A cysteine on a strand of ferrous iron transport protein A, from Bacteroidota, marks the middle of this binding site. A proline-bearing loop lies to one side, and helices with both greasy and charged residues lie to the other. The binder is a nanobody, with binding loops CDR1, CDR2 and CDR3. Every structure and every verdict on binding here is computed, and none is measured.

Target sequence: MDLTALHKGQIAEIKCIKEGCPYEVKQRLLDLGFVAEANIRIQNISPLGDPIAYEIHRTLICLRHDDARYVQIEIKEGNDNE

Starting nanobody: QVQLQESGGGLVQAGDSLRLSCAASGRISSDYFLGWFRQAPGKEREFVAASHSFNYVADSVKGRFTISRNNAKNTVYLQMNSLKPEDTAVYYCVALKAGGAFNLQAPGEYDYWGQGTQVTVSS

The predicted pose of the binder on its target:
């Protein structure tokens, strides 16, 4: 599943950046910490749902839905990744 | 082209409140993040707050500072309550058109900066 499936209160593990992601977008995501095994959660969401502020490695990254769909994730149960 | 003009800075005493305003001119859409950074003497620029479809305030000032935005006037406000001497800094209005992923708190992400307004909090 991709990052657009993540809801507030969930934690996910990043698996990869999808094939078909434009090179510049992929490089930017990797530079911002969107790497395999990194944990990600939603920090802030507006009523409109776009963009969303995510927390990765204690860094606050804003990302729009159009780019979030390139990030593959696996949803984790509970808060066991503290 | 975007220009940002801060107002509302000044000298206040600890515990006082102050409201900063930033009027944006040029073509600003709802896709722009508007926000505030501050820089104390001898320190790096520090993220304070940003507003878009959501509002976010830095942990260091959470509970004391509030950001709000009037899209009709292209104006962003920073309400600063319970001011402390460590809040003394030049406060900069900032703007960024969010087209991709970015670090909300990194000063290098923001394309437009105001001239800054001095806020001084005496003990």
């Amino acid at each position: 599943m991709d990052l657009t499936a993540l809801h507030k209160g969930q934690i996910a593990e990043i698996k990869c950046i999808k094939e078909g992601c434009p090179y510049e977008v992929k490089q930017r995501l990797l530079d911002l910490g969107f790497v395999a095994e990194a944990n990600i959660r939603i920090q802030n969401i507006s009523p409109l749902g776009d963009p969303i502020a995510y927390e990765i490695h204690r860094t606050l990254i804003c990302l729009r839905h159009d780019d979030a769909r390139y990030v593959q994730i696996e949803i984790k149960e509970g808060n066991d990744n503290e | 082209q975007v220009q940002l003009q801060e107002s509302g800075g000044g000298l206040v005493q600890a515990g006082d409140s102050l409201r900063l305003s930033c009027a944006a001119s040029g073509r600003i859409s709802s896709d722009y993040f508007l926000g505030w950074f501050r820089q104390a003497p001898g320190k790096e620029r520090e993220f304070v707050a940003a507003s878009h479809s959501f509002n976010y305030v830095a942990d260091s000032v959470k509970g004391r500072f509030t950001i709000s935005r009037n899209n009709a006037k292209n104006t962003v406000y920073l309400q600063m309550n319970s001011l402390k001497p460590e809040d003394t800094a030049v406060y900069y209005c900032v703007a960024l058109k969010a087209g991709g992923a970015f670090n909300l708190q990194a000063p290098g992400e923001y394309d437009y900066w105001g001239q800054g307004t001095q806020v001084t909090v005496s003990s």

Numbering runs sequentially along each chain, without an antibody scheme. At the start, CDR3 pairs its backbone with target L60 and C62, the central cysteine, while CDR2 lies against target N44, S46, P51 and A53. Each candidate mutates the incumbent, the best binder so far.

## Candidate 1

Binder A101 hydrogen-bonds through its backbone to target R28, N103 rests on target I61, and E109 forms a salt bridge with R28. A101→N/N103→V/E109→D: keep or toss?

Toss; predicted binding worsens. N101 reaches target L63, R64 and D67, V103 shifts to target L32, and D109 keeps the bridge. Binder F33 and L104 both lose their packing on target C62, which may outweigh the gains.

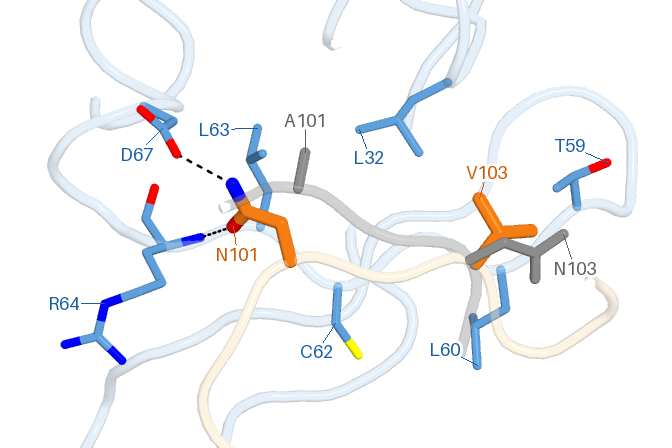
A101→N/N103→V near target L32, R64 and D67, with old side chains gray, new ones orange and target residues blue. Throughout, dashed lines are the polar contacts of just the one model drawn; the text counts only contacts that most of the models share.

## Candidate 2

Binder F54 lies on target N44, S46 and A53, A98 grazes target R64, A101 bonds to target R28, and Q105 touches target L60. What would you expect from F54→Y/A98→P/A101→R/Q105→M?

Expect stronger binding; this becomes the incumbent. R101 lies along target V25, R28 and L32 and bridges to D67, while M105 covers target T59 and L60. Y54 touches only N44, and P98 still grazes R64. Arginine's greasy stem and charged tip plausibly suit the helices, though the mutations share the credit.

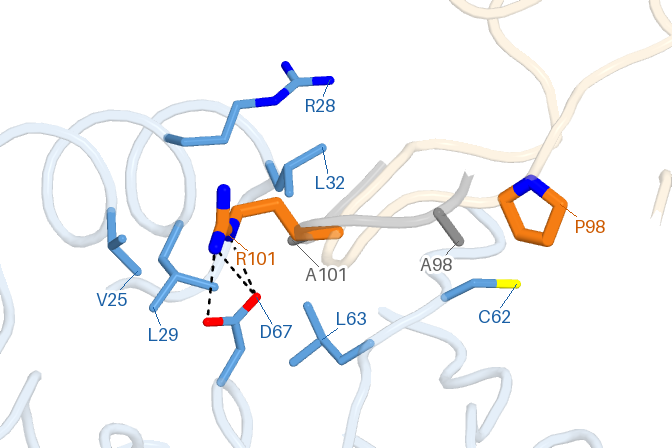
A101→R/A98→P with target V25, R28, L32 and D67.

## Candidate 3

Binder P98 grazes target R64, and F102 meets target C62 with both ring and backbone. After P98→L/F102→V, does predicted binding go down?

Yes, sharply. L98 gains packing on target P51 and R64, but V102 keeps only the backbone bond. Valine may be too short to cover C62, and losing proline may loosen the loop.

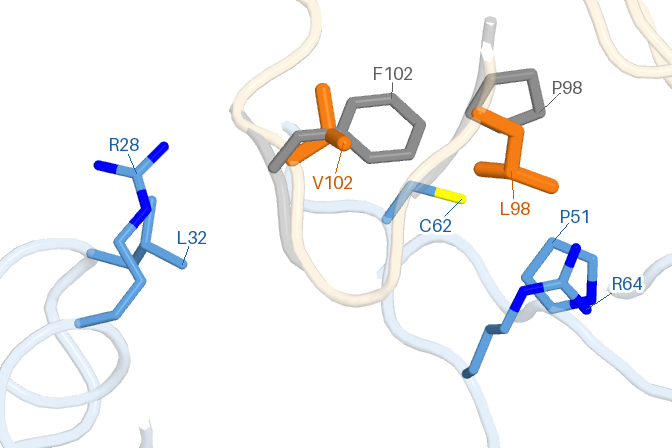
F102→V/P98→L with target P51, C62 and R64.

## Candidate 4

Binder Y32 and H52 have no steady partner in the incumbent, while Y56 touches target N44 and A53. Keep or toss Y32→L/H52→Y/Y56→V?

Keep; modelled binding improves, and these mutations carry forward. Binder L32 stays out of contact, Y52 packs on target P51, and V56 finds target L60. Binder F33 also meets P51, while Y54 gains target A53 and a hydrogen bond to the P51 backbone. A smaller residue at 56 may let Y54 settle.

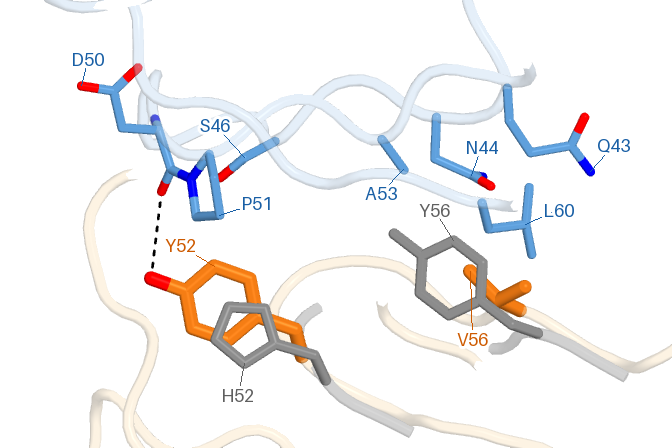
Y56→V/H52→Y with target N44, P51, A53 and L60.

## Candidate 5

Binder Y54 now spans target N44, I45, S46 and A53 and bonds to P51, while M105 covers target T59 and L60. What should Y54→T/M105→I do?

Expect much weaker binding. I105 keeps methionine's partners, but T54 reaches only S46, and binder F33 leaves P51. Threonine probably cannot cover the surface that the ring did.

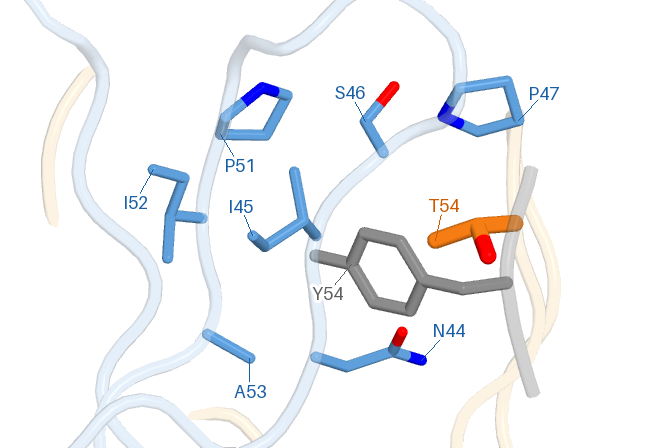
Y54→T with target N44, S46, P51 and A53.

## Candidate 6

Binder Y52 and Y54 hold target P51, G99 bonds through its backbone to target R64, and L104 grips target L60 and C62. Does Y52→F/Y54→K/G99→D/L104→N lower predicted binding?

Yes, greatly, and the model finds no reliable placement for the binder. Putting polar side chains at the packed positions 54 and 104 is a plausible cause.

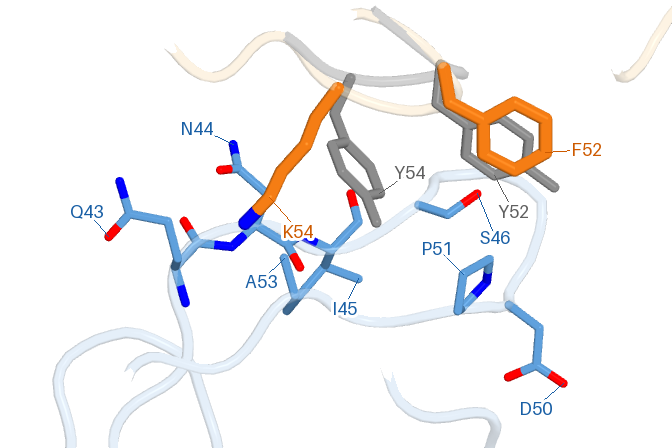
Y54→K/Y52→F laid onto the incumbent's pose, near target N44, S46 and P51.

## Candidate 7

Binder G100 pairs backbones with target R64, and R101 stretches across the target's helices to D67. G100→Y/R101→K: keep or toss?

Toss; predicted binding collapses, and the docking is uncertain. Lysine retains the charge but lacks arginine's broad, flat tip, and tyrosine may crowd the loop. Either could be responsible.

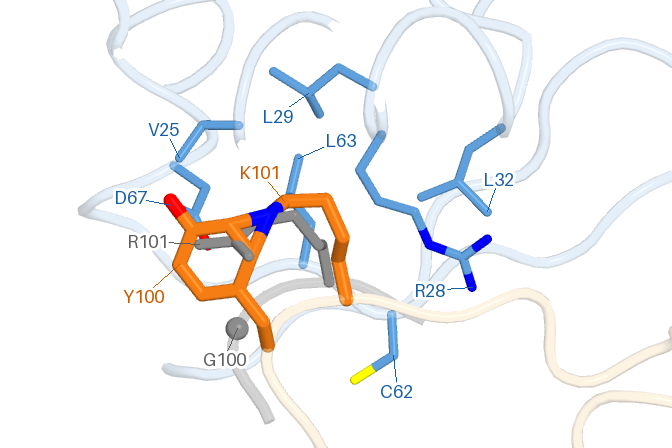
R101→K/G100→Y with target V25, R28, L32 and D67.

## Candidate 8

Binder Y54 bonds to target P51, the backbone of P98 bonds to target R64, and R101 bridges to target D67. What would you expect from Y54→F/P98→A/R101→A?

Expect a large drop in binding. F54 packs more widely, reaching target I52 and C62, but has no hydroxyl for P51. A98 keeps its bond, while A101 offers only a backbone bond to target R28. Binder G100 also lets go of R64. Extra packing apparently cannot replace the lost anchors.

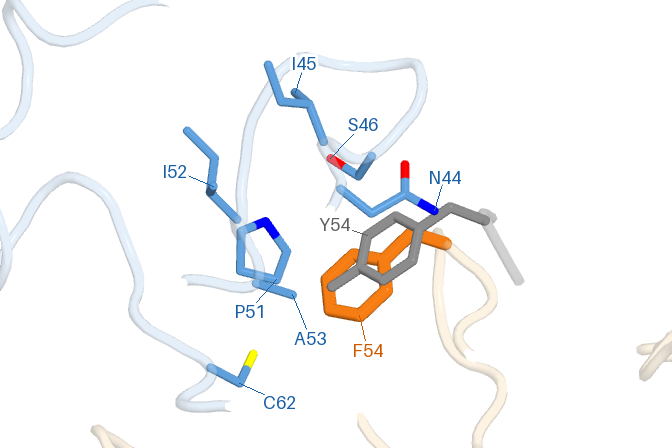
Y54→F with target P51, I52, A53 and C62.

## Candidate 9

Binder D31 has no steady partner, N55 brushes target N44, G100 pairs with target R64, and L104 sits on target L60 and C62. Does predicted binding fall after D31→E/N55→D/G100→F/L104→Y?

Yes, steeply, with no trustworthy complex to inspect. Rings at 100 and 104 may be too bulky where the two backbones must approach closely.

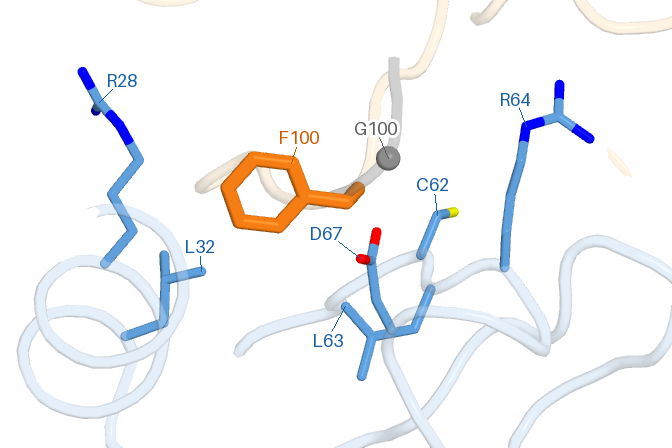
G100→F with target L63, R64 and D67.

## Candidate 10

Binder Y52 rests on target P51, F102 on P51 and C62, and L104 on target L60 and C62. Is Y52→G/F102→I/L104→M one to keep or toss?

Toss; modelled binding is far weaker. M104 preserves leucine's contacts, but G52 touches nothing steadily and I102 retains only its backbone bond. Binder F33 and Y54 also lose their hold on P51. Removing the rings probably leaves the proline and cysteine poorly covered.

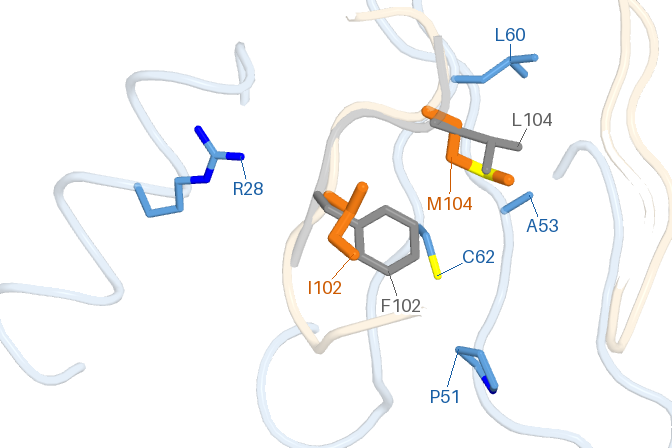
F102→I/L104→M with target P51, L60 and C62.

## Candidate 11

Binder Y52 and Y54 engage target P51, R101 bridges to target D67, and M105 covers target T59 and L60. What do you expect of Y52→H/Y54→F/R101→A/M105→Q?

Expect weaker binding. H52 and F54 both pack on P51, and Q105 bonds to the L60 backbone. However, the tyrosine's hydrogen bond and the D67 bridge vanish, and binder G99 and G100 release target R64. Those polar losses likely matter.

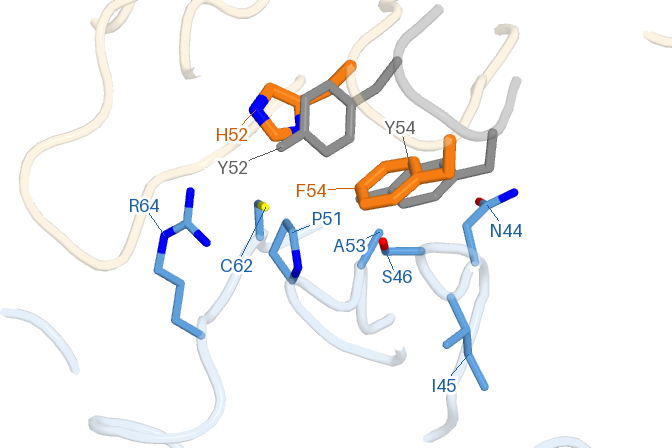
Y54→F/Y52→H with target S46, P51 and R64.

## Candidate 12

Binder Y54 covers target N44 to S46 and bonds to P51, while G100 pairs with target R64. After Y54→W/G100→T, does predicted binding go down?

Yes, it does. W54 bonds to S46 instead of P51 and reaches target C62. T100 keeps the backbone pairing and packs on R64, but binder G99 loses R64 and F33 loses P51. The larger side chains may nudge their neighbours away.

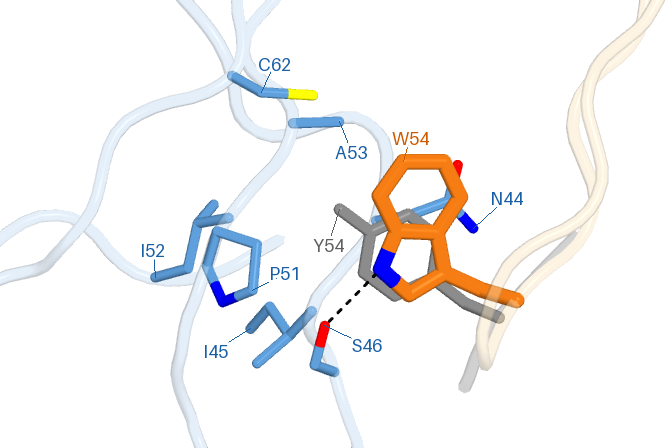
Y54→W with target S46, P51 and C62.

## Candidate 13

Binder Y52 and Y54 meet target P51, P98 bonds to target R64, and R101 reaches target D67. Y52→H/Y54→F/P98→A/R101→A: keep or toss?

Toss; computed binding worsens. H52 and A98 make only glancing contact, F54 packs broadly without the P51 bond, and A101 cannot reach D67. Lost anchors again seem likely to blame. The contacts do not explain why adding Y52→H makes the drop milder than in candidate 8.

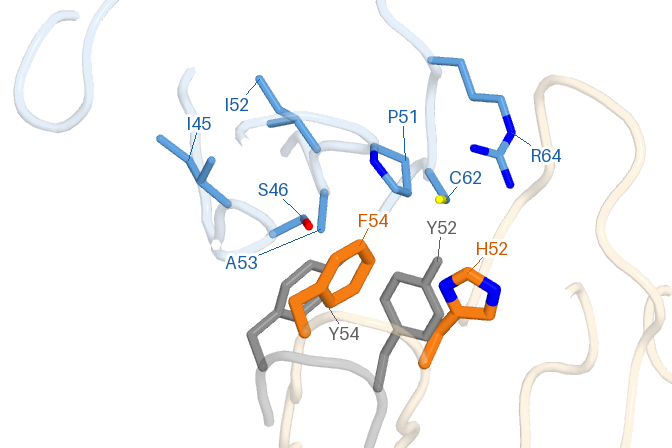
Y54→F/Y52→H with target P51, I52, C62 and R64.

## Candidate 14

Binder G100 pairs backbones with target R64, while G108 has no steady contact. What would you expect from G100→S/G108→E?

Expect stronger binding; this is the new incumbent. S100 keeps the same bond and E108 stays off the target, so the contacts do not explain the gain. Replacing flexible glycines might steady CDR3.

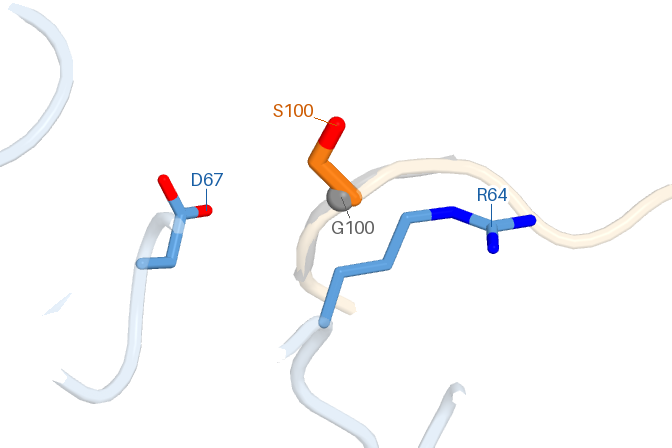
G100→S with target R64 and D67.

## Candidate 15

Binder Y52 rests on target P51, D59 sits near the like-charged target E55, G99 bonds to target R64, and L104 holds target L60 and C62. Does Y52→K/D59→W/G99→L/L104→Y reduce predicted binding?

Yes, severely, and no dependable binding position emerges. Any relief of the repulsion is probably swamped by losing the ring at 52 or adding bulk to CDR3.

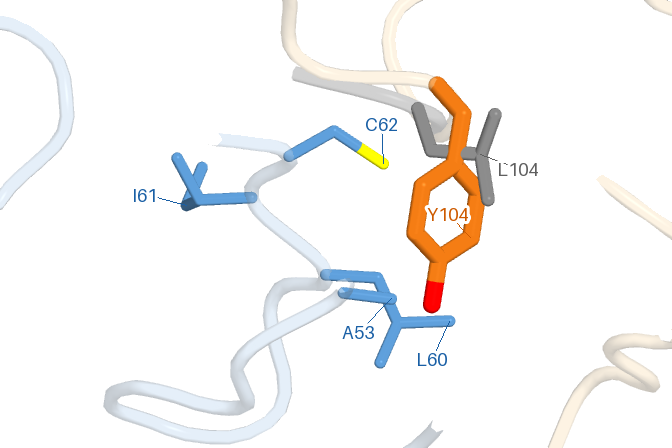
L104→Y laid onto the incumbent's pose, near target L60, I61 and C62.

## Candidate 16

Binder S53 hydrogen-bonds to target S46, Y54 bonds to target P51, and F102 covers target C62. Keep or toss S53→I/Y54→F/F102→Y?

Toss; predicted binding falls a long way. Y102 keeps phenylalanine's contacts, but I53 merely packs on target S46 and P47, and F54 lacks the P51 bond. Binder F33 and Y52 also leave P51. The hydroxyls at 53 and 54 may keep CDR2 aligned.

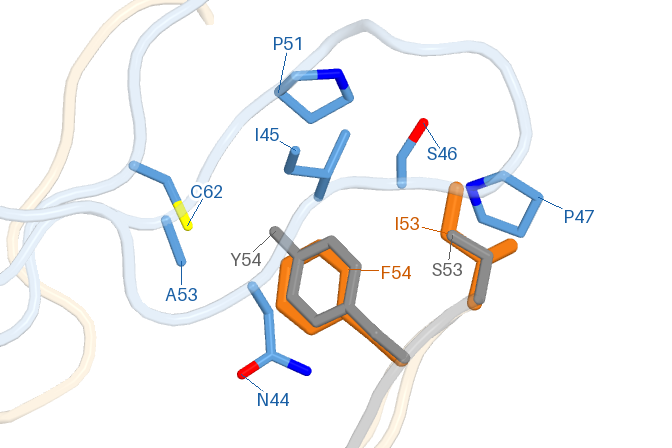
Y54→F/S53→I with target S46, P47 and P51.

## Candidate 17

Binder S53 bonds to target S46, and D59 lies close to target E55. What should S53→G/D59→E do?

Expect weaker binding. E59 has no steady contact with the acidic E55, but G53 only skims target S46 and P47. The missing hydrogen bond is the likelier cost, consistent with candidate 16.

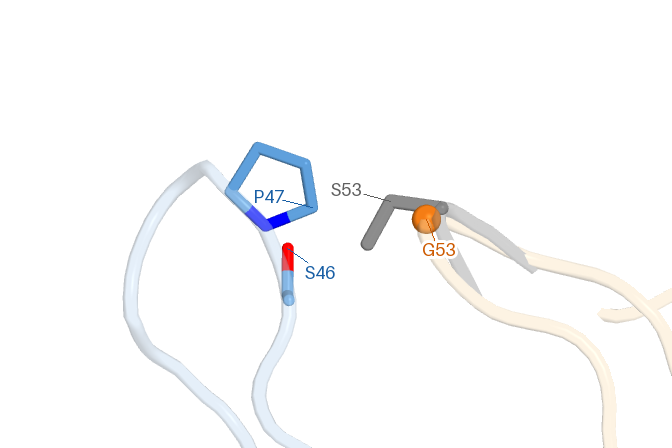
S53→G with target S46 and P47.

## Candidate 18

Binder Y52 and Y54 hold target P51, the backbone of N55 bonds to target N44, and F102 covers target C62. Does predicted binding drop with Y52→F/Y54→K/N55→R/F102→Y?

Yes, heavily, and the model cannot settle on a complex. Y52→F and Y54→K also feature in candidate 6, which casts suspicion on them, especially the swap of a ring for a charge.

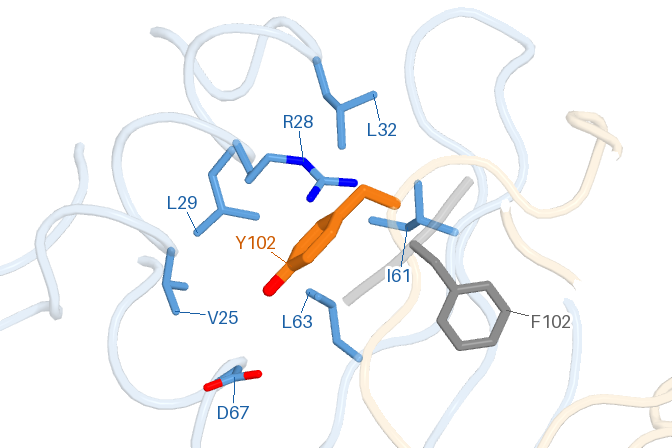
F102→Y with target R28, L32, I61 and L63.

## Candidate 19

Binder Y54 bonds to target P51, and R101 lies across the target's helices, bridging to D67. Y54→F/R101→F: keep or toss?

Toss; modelled binding is much worse. F101 adds packing on target L29 and L63 but cannot form the salt bridge, and F54 touches P51 without bonding to it. Greasy contact alone seems insufficient, though the cost cannot be divided between these mutations.

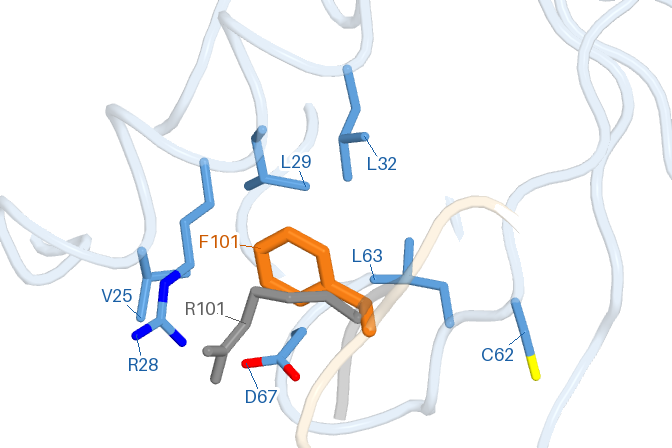
R101→F with target V25, L29, L32, L63 and D67.

## What this target favors

The best design is candidate 14, which carries the mutations of candidates 2 and 4. Its interface is modelled with confidence, and its predicted binding is far better than the starting nanobody's.

Final nanobody: QVQLQESGGGLVQAGDSLRLSCAASGRISSDLFLGWFRQAPGKEREFVAASYSYNVVADSVKGRFTISRNNAKNTVYLQMNSLKPEDTAVYYCVALKPGSRFNLMAPEEYDYWGQGTQVTVSS

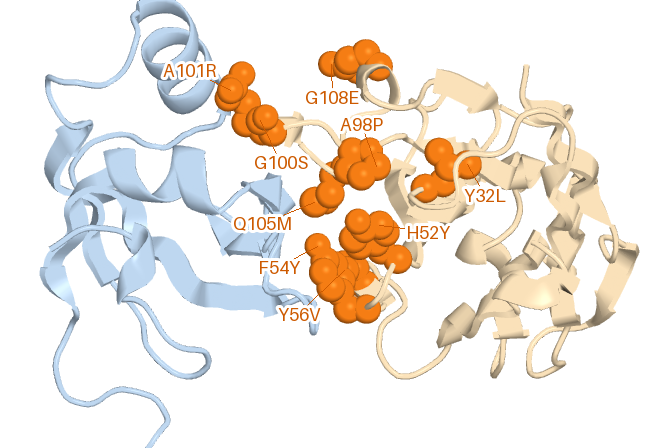
The whole final complex, with the target pale blue, the binder pale orange and side chains that differ from the start as orange spheres.

The predictions favor a CDR3 that pairs its backbone with target L60, C62 and R64. Binder 99 and 100 do best small, while phenylalanine at 102, leucine at 104 and methionine at 105 cover the target's strand. Arginine at 101 combines packing on the helices with a salt bridge to target D67, and binder E109 answers target R28.

Around target P51, the predictions favor rings at binder 33 and 52, plus a tyrosine at 54 that both packs and hydrogen-bonds. Serine at 53 bonds to target S46, and a compact valine at 56 meets target L60.

They disfavor bulky residues at binder 99, 100 and 104, valine or isoleucine at 102, and the loss of the ring at 54. Since no mutation is tried alone, these preferences are inferences. The recurring caution is to avoid trading the hydroxyls of binder S53 and Y54, or the salt bridge of R101, for more greasy contact.